# Side-chain swaps in a nanobody against a DUF1902 protein

How do you grip a surface that is both greasy and acidic? The site on this DUF1902 domain-containing protein from Hyphomicrobiales mixed valines and leucine with aspartates and glutamates, next to a strand offering backbone hydrogen bonds. A binder had to cover the hydrocarbon without stranding the charges.

All structures here were computed, and each change was judged from a prediction of the interface, not from measurement.

Target sequence: MVIPGGHIAPMPFTVTVCHDEEEGVWFVHSSDLPGLNVEATTLDALIEVITDVVPDLVATNIPDRNGLGPMISVCVQHVVNTPRADAA

Starting nanobody: QVQLQQSGGGLVQAGGSLRLSCAASGRTSSIKQVGWFRQAPGKEREFVGGISLSLDAITYADSVRGRFTISRDDAKATVYLQMNSLKPEDTAVYYCATGSDPRFSKRVSSQDIWGQGTQVTVSS

Folding the sequences together gives this model.
Amino acid sequence: MVIPGGHIAPMPFTVTVCHDEEEGVWFVHSSDLPGLNVEATTLDALIEVITDVVPDLVATNIPDRNGLGPMISVCVQHVVNTPRADAA
Amino acid sequence: QVQLQQSGGGLVQAGGSLRLSCAASGRTSSIKQVGWFRQAPGKEREFVGGISLSLDAITYADSVRGRFTISRDDAKATVYLQMNSLKPEDTAVYYCATGSDPRFSKRVSSQDIWGQGTQVTVSS
């Protein structure tokens, strides 16, 4: 699969985000990139902050970073649970 | 220009709490983010956490996640660092710093404005 711009993306870091309904914030629940502890009031703001801090975290926390190439890719995911229409 | 005035440090027993304040004066509308840093004797300065005022977003270092909370009071142009469950290894001089770049940054630049520092000492 070709990413826009004609390049194949490297395997991304995966970041799972959740929404705390009581506090009204989005936050990083888990990440395979160490040190990523971020929260924000909107998902868009959370993603923007993630993109801002990730280069520093890679430089600090990933010892074999030379194998990553010039771009850092991050996959941000959120699990939604929805009931099945045919559930009893 | 912008000046940062810190307050709230001191001596506390392990397991205790302190709240640090970072009050801004001057051209405070130019402040886009505030970062908290600390430096223990003989160690390099380390990032503790930061808040983007424009994005309403907060980040924390691993060492303080779950124990420290950053908040703001815009009417007072003040950012707070609430420190709970304090440990002896939290002993350091704490600094707040600000810059006009809206992006979060752990890096310090010559354009950053720093508070004067406040000592936090956690006894076991």
């Amino acid at each position: 699969m070709v990413i826009p711009g004609g390049h194949i993306a490297p395997m991304p870091f995966t970041v799972t985000v959740c929404h705390d309904e009581e506090e009204g914030v989005w936050f990083v629940h888990s990440s395979d990139l160490p040190g990523l502890n971020v929260e924000a009031t909107t998902l868009d703001a959370l993603i923007e902050v993630i993109t801002d801090v990730v280069p520093d975290l890679v430089a600090t926390n990933i010892p074999d970073r030379n194998g990553l190439g010039p771009m850092i890719s991050v996959c941000v995911q959120h699990v939604v649970n929805t009931p099945r229409a045919d559930a009893a | 220009q912008v000046q940062l005035q810190q307050s709230g440090g001191g001596l506390v027993q392990a397991g205790g709490s302190l709240r640090l304040s970072c009050a801004a004066s001057g051209r405070t509308s130019s402040i886009k983010q505030v970062g908290w840093f600390r430096q223990a004797p003989g160690k390099e300065r380390e990032f503790v956490g930061g808040i983007s005022l424009s994005l309403d977003a907060i980040t924390y270092a691993d060492s303080v996640r779950g124990r420290f909370t950053i908040s703001r009071d815009d009417a007072k142009a003040t950012v707070y660092l609430q420190m709970n469950s304090l440990k002896p290894e939290d002993t350091a001089v704490y600094y707040c710093a600000t810059g006009s770049d809206p992006r979060f940054s752990k890096r310090v630049s010559s354009q950053d404005i720093w508070g004067q520092g406040t000592q936090v000492t956690v006894s076991s």

Numbering runs sequentially along each chain, without an antibody scheme. The nanobody's CDR2 and nearby framework lay along target residues N37 to T41, while CDR3 met the helical surface around V49 to D56. Each candidate carried swaps in the binder and was compared with the parent sequence, the best design up to that point.

## D56→E and F104→I

With D56→E and F104→I, predicted affinity fell sharply. In the parent, binder D56 had rested against target T41, and F104 had covered target V49, D52 and V53. The candidate had no reliable docked structure. A longer acid or the loss of a broad ring could have been responsible.

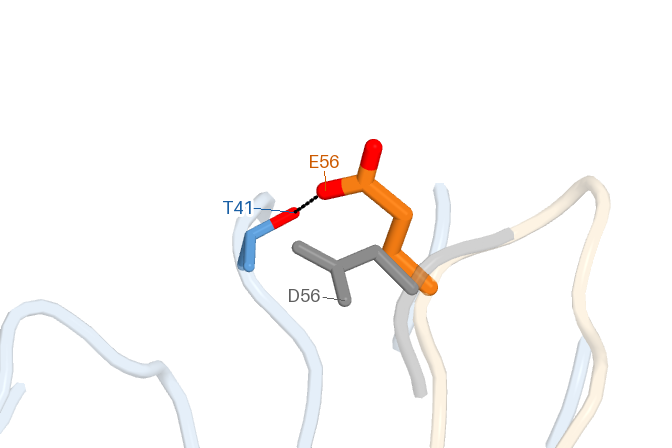
D56→E near target T41, with the old side chain gray, the new one orange and target residues blue. Throughout, dashed lines are the polar contacts of just the one model drawn; a bond that most other predictions lack is treated as absent in the text.

## R103→K and S105→P

R103→K with S105→P was predicted to be tolerated. Arginine had leaned on target D52, whereas lysine formed a salt bridge with target E48. Position 105 made no steady contact either way. Binder D101 also came close to target D52, a pairing of like charges that may have offset the new bridge.

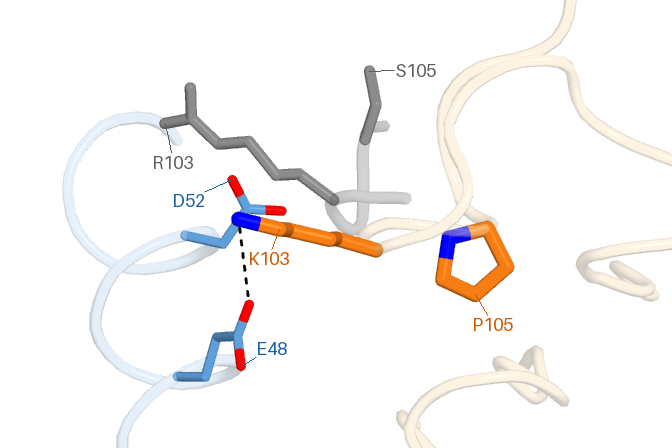
R103→K and S105→P with target E48 and D52.

## L55→R and S105→A

Predicted binding held level after L55→R and S105→A. Leucine had touched target E48; arginine made salt bridges to both E48 and D52, and the new alanine grazed target V53. Exposed ion pairs compete with water, which may explain why the bridges earned nothing.

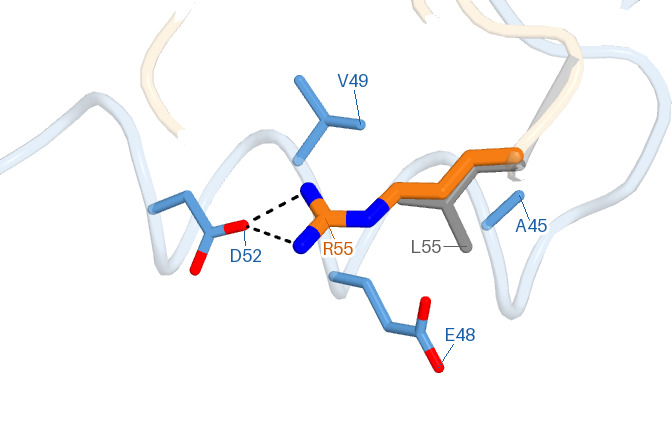
L55→R with target A45, E48, V49 and D52.

## A57→T and F104→T

A57→T and F104→T brought a large predicted loss. Binder A57 had nestled against target A40 and V49, and F104 had also reached V49. No convincing complex emerged, perhaps because the swaps put hydroxyl groups on a hydrophobic patch while crowding one position and shrinking the other.

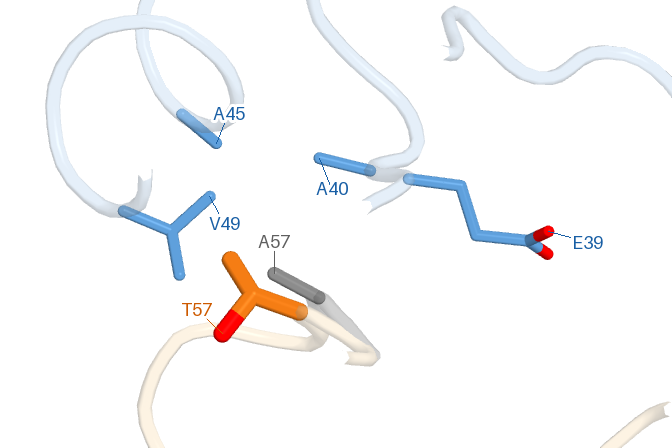
A57→T with target E39, A40, A45 and V49.

## I58→M and R107→G

The candidate with I58→M and R107→G left predicted affinity essentially unchanged. Methionine kept isoleucine's backbone hydrogen bond and packing with target E39. Glycine gave up the salt bridge to target D56, and binder F104 slipped off V49, while framework residues Y60 and R65 gained contacts. The bridge seemed dispensable in this setting.

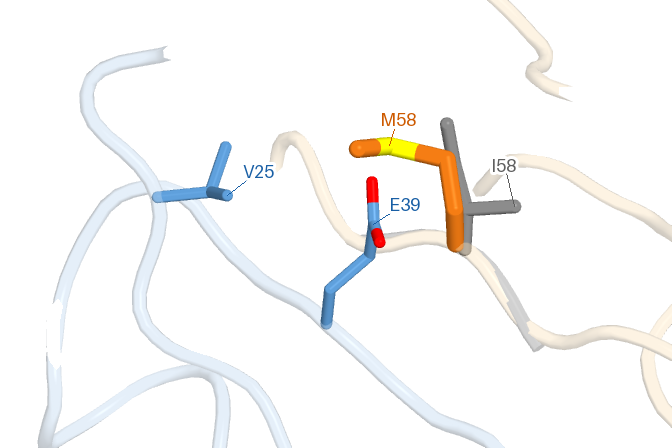
I58→M with target V25 and E39.

## A57→L and I58→R

Predicted binding was much weaker with A57→L and I58→R, and the nanobody could not be placed with confidence. Arginine might have suited I58's acidic neighbor, target E39, but leucine had to fit where only a methyl group had met target A40 and V49. Crowding was a plausible cause.

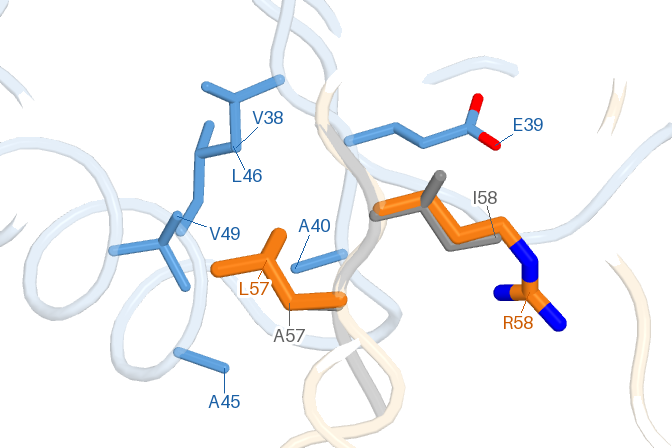
A57→L and I58→R laid onto the parent's pose, with target V38, E39, A40 and V49.

## I58→H and K106→R

I58→H and K106→R were neutral for predicted affinity. Histidine preserved both contacts with target E39, as befits a hydrogen bond made by the main chain. Binder K106 had only brushed target L57, and arginine merely extended that light contact to target G35 and D56.

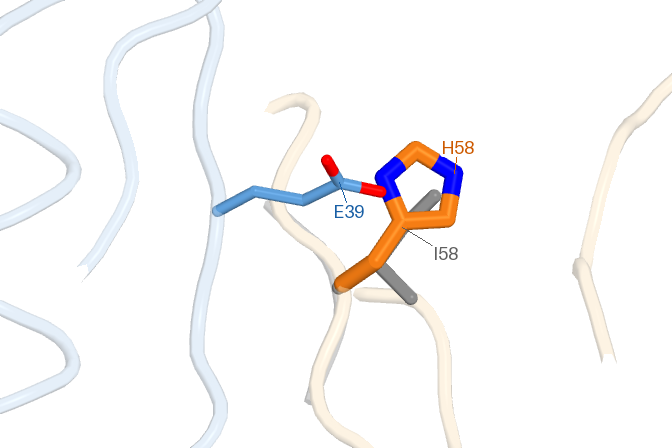
I58→H beside target E39.

## A57→N and T59→Y

A57→N with T59→Y was predicted to be severely damaging. Asparagine put a polar amide where alanine had met target A40 and V49, and tyrosine replaced a threonine that had skimmed target N37 and V38. Docking became uncertain, possibly because the larger side chains pushed CDR2 off the strand.

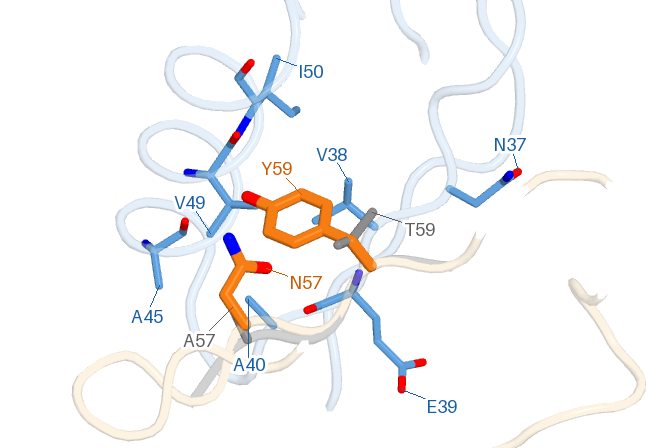
A57→N and T59→Y laid onto the parent's pose, with target N37, V38, A40 and V49.

## A57→L and T59→I

Pairing A57→L with T59→I also decreased predicted affinity steeply, leaving no dependable binding mode. Both replacements were hydrophobic, so grease alone did not satisfy the surface around target V38, A40 and V49. Size appeared to matter too.

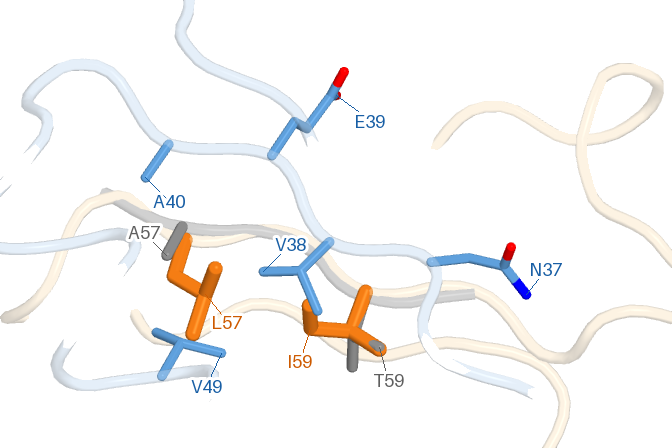
A57→L and T59→I laid onto the parent's pose, with target N37, V38, A40 and V49.

## L55→W and D56→S

L55→W and D56→S caused a large drop in predicted affinity. These binder positions had touched target E48 and T41, respectively. With no trustworthy structure for the candidate, the bulky indole and the missing carboxylate both remained suspects.

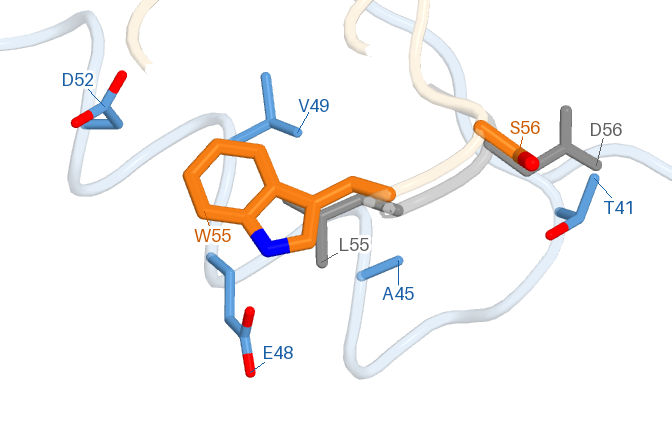
L55→W and D56→S with target T41, A45, E48, V49 and D52.

## R103→K and R107→K

Making R103→K and R107→K barely moved predicted binding. K103 lay against target D52 as arginine had, while K107 lost the salt bridge to target D56. Neither arginine looked essential in this parent.

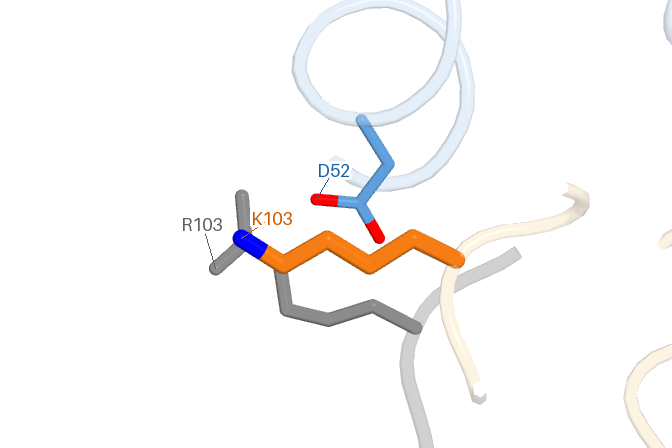
R103→K beside target D52.

## D56→T and R103→T

Predicted affinity decreased with D56→T and R103→T. The threonines still touched target T41 and D52, respectively, so the contacts did not explain the loss. Each swap removed a charge, and either may have mattered.

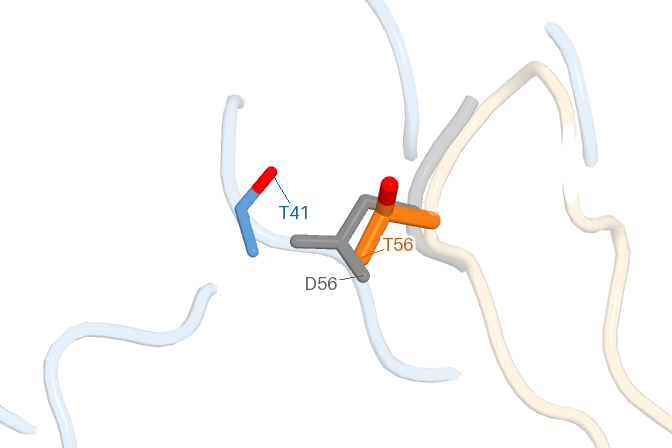
D56→T beside target T41.

## L55→T and D56→N

L55→T plus D56→N made predicted binding far weaker, and no well-defined complex formed in the prediction. Threonine offered target E48 less surface than leucine had. Asparagine kept aspartate's shape beside target T41 but changed its charge and hydrogen bonding, which may have been costly.

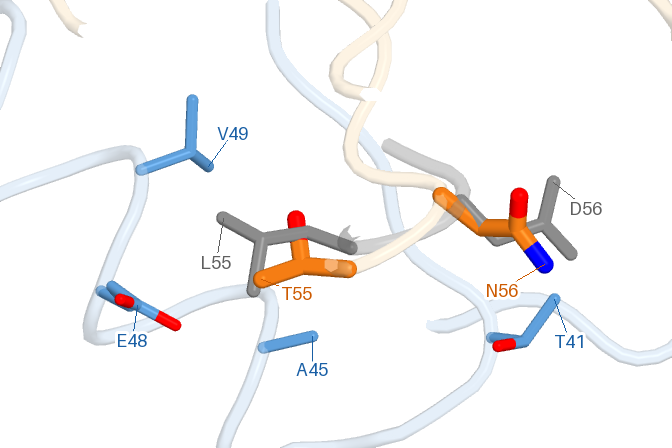
L55→T and D56→N with target T41, A45, E48 and V49.

## S110→A and Q111→M

Predicted affinity rose with S110→A and Q111→M, and this candidate became the parent sequence. Neither position contacted the target steadily, before or after. Elsewhere, binder K106 settled against target V53, while binder D62 lost a hydrogen bond to target G35. An indirect effect on the shape of CDR3 was possible, but the contacts left the cause open.

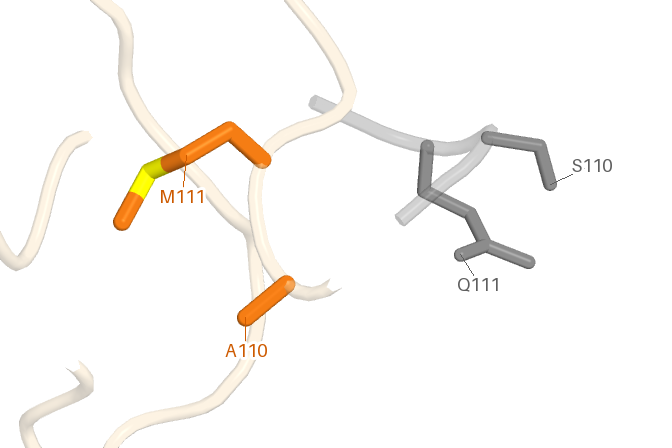
S110→A and Q111→M, with the old binder laid onto the new pose and no target residue close enough to draw.

## D101→S and K106→I

D101→S and K106→I delivered a large predicted gain, and both were carried into the new parent. Lysine had lain against target V53 and L57. Isoleucine kept those contacts, added target D56 and formed a backbone hydrogen bond with it. Binder R103 gained a salt bridge to that same aspartate and a hydrogen bond to the backbone of target D52, and binder D62 regained its bond to G35.

A branched hydrocarbon plausibly suited the valine and leucine better than a charged chain. Position 101 made no steady contact, but removing its acid may have eased repulsion from the acidic helix. Neither swap was tested alone.

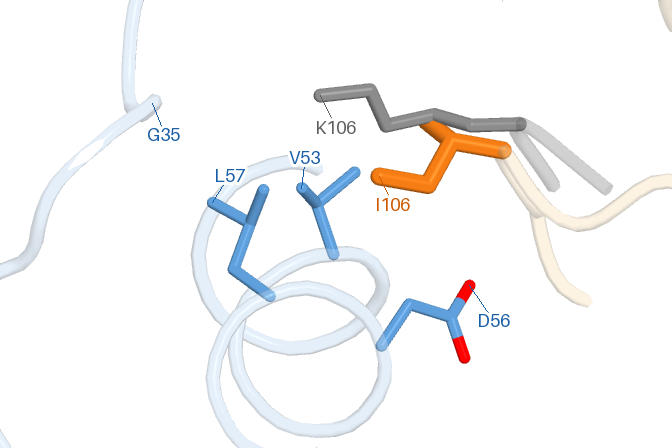
K106→I with target G35, V53, D56 and L57.

## L55→I and F104→I

L55→I and F104→I produced a predicted loss. Position 55 traded target V49 for A45 while keeping E48. Phenylalanine had spanned target V49, D52 and V53, with a backbone hydrogen bond to D52; isoleucine reached only V53. Binder D56 lost its hydrogen bond to T41, I106 left V53, and R103's salt bridge moved from target D56 to D52. Thinner coverage of the valines was a likely cause.

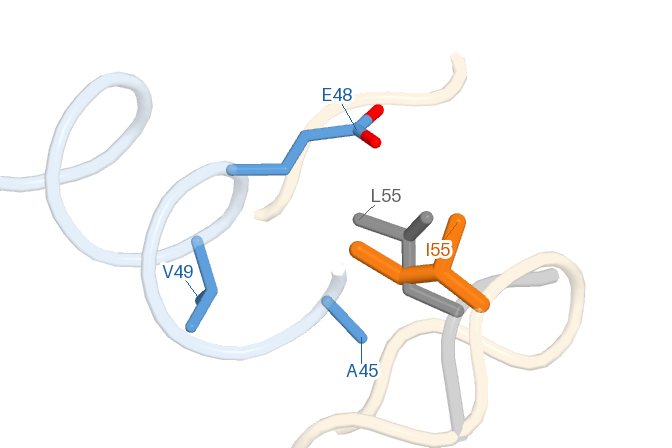
L55→I with target A45, E48 and V49.

## I58→Y and T59→R

With I58→Y and T59→R, predicted affinity decreased markedly. Tyrosine kept the backbone bond to target E39 and lay against that residue. Arginine retained contact with target V38 and reached V53, but lost threonine's hydrogen bond to the N37 backbone. Binder D56, A57 and D62 also lost contacts, suggesting that a long, charged side chain among the valines had unsettled the strand-side fit.

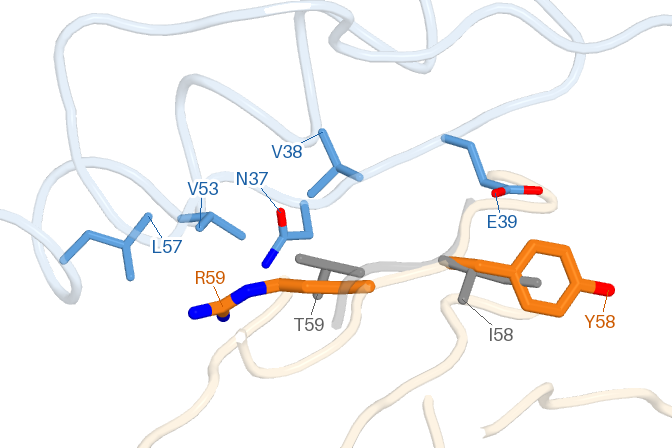
I58→Y and T59→R with target N37, V38, E39, V53 and L57.

## A57→E and I106→T

A57→E and I106→T were predicted to be heavily damaging, and the docked arrangement was no longer credible. Glutamate brought bulk and charge to alanine's spot by target A40 and V49. Threonine offered less hydrocarbon than isoleucine had to target V53 and L57. Either mismatch could have sufficed.

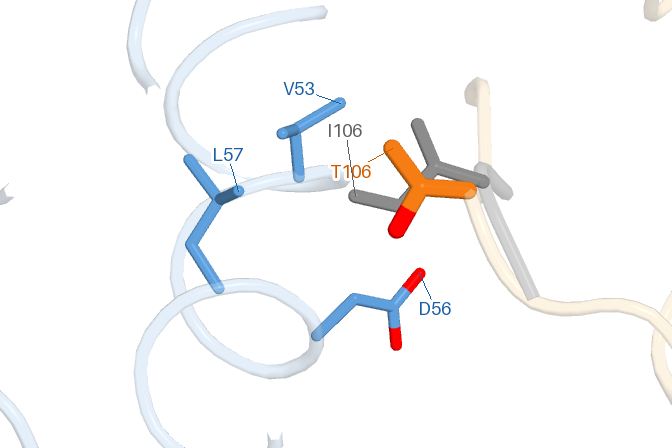
I106→T laid onto the parent's pose, with target V53, D56 and L57.

## The resulting nanobody

The best design carried D101→S, K106→I, S110→A and Q111→M, all in CDR3. Its interface was modelled with confidence, and its predicted binding was far stronger than the starting nanobody's.

Final sequence: QVQLQQSGGGLVQAGGSLRLSCAASGRTSSIKQVGWFRQAPGKEREFVGGISLSLDAITYADSVRGRFTISRDDAKATVYLQMNSLKPEDTAVYYCATGSSPRFSIRVSAMDIWGQGTQVTVSS

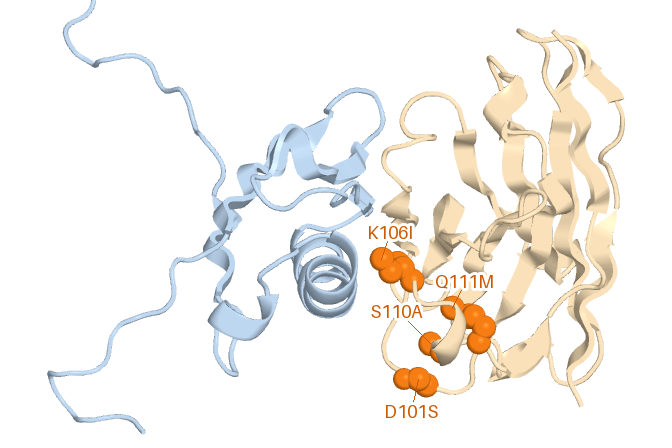
The whole final complex, with the target pale blue, the binder pale orange and side chains that differ from the start as orange spheres.

## What this target wants

Because swaps came in pairs, preferences at single positions remain inferences. Along the strand, the predictions favored backbone pairing of binder positions 58 and 60 with target E39 and N37, supported by binder D62 and R65. Position 58 accepted methionine or histidine. Its neighbors looked stricter: a tiny alanine at 57 against target A40 and V49, aspartate at 56 bonding to target T41, and threonine at 59 bonding to the N37 backbone. Every candidate that changed one of those three lost predicted affinity.

On the helix, the predictions favored hydrophobic coverage, with binder F104 across target V49 and V53, and I106 against V53 and L57. Binder position 55 accepted leucine or arginine near target E48. R103 and R107 paired with target D56 in the final design, although adding or removing salt bridges had often made little difference earlier. A neutral residue at 101 and the A110/M111 pair accompanied predicted gains without steady target contacts.

The predictions argued against larger side chains at binder positions 57 and 59, smaller or polar ones over the hydrophobic patch, and possibly an acid in CDR3 near the target's own.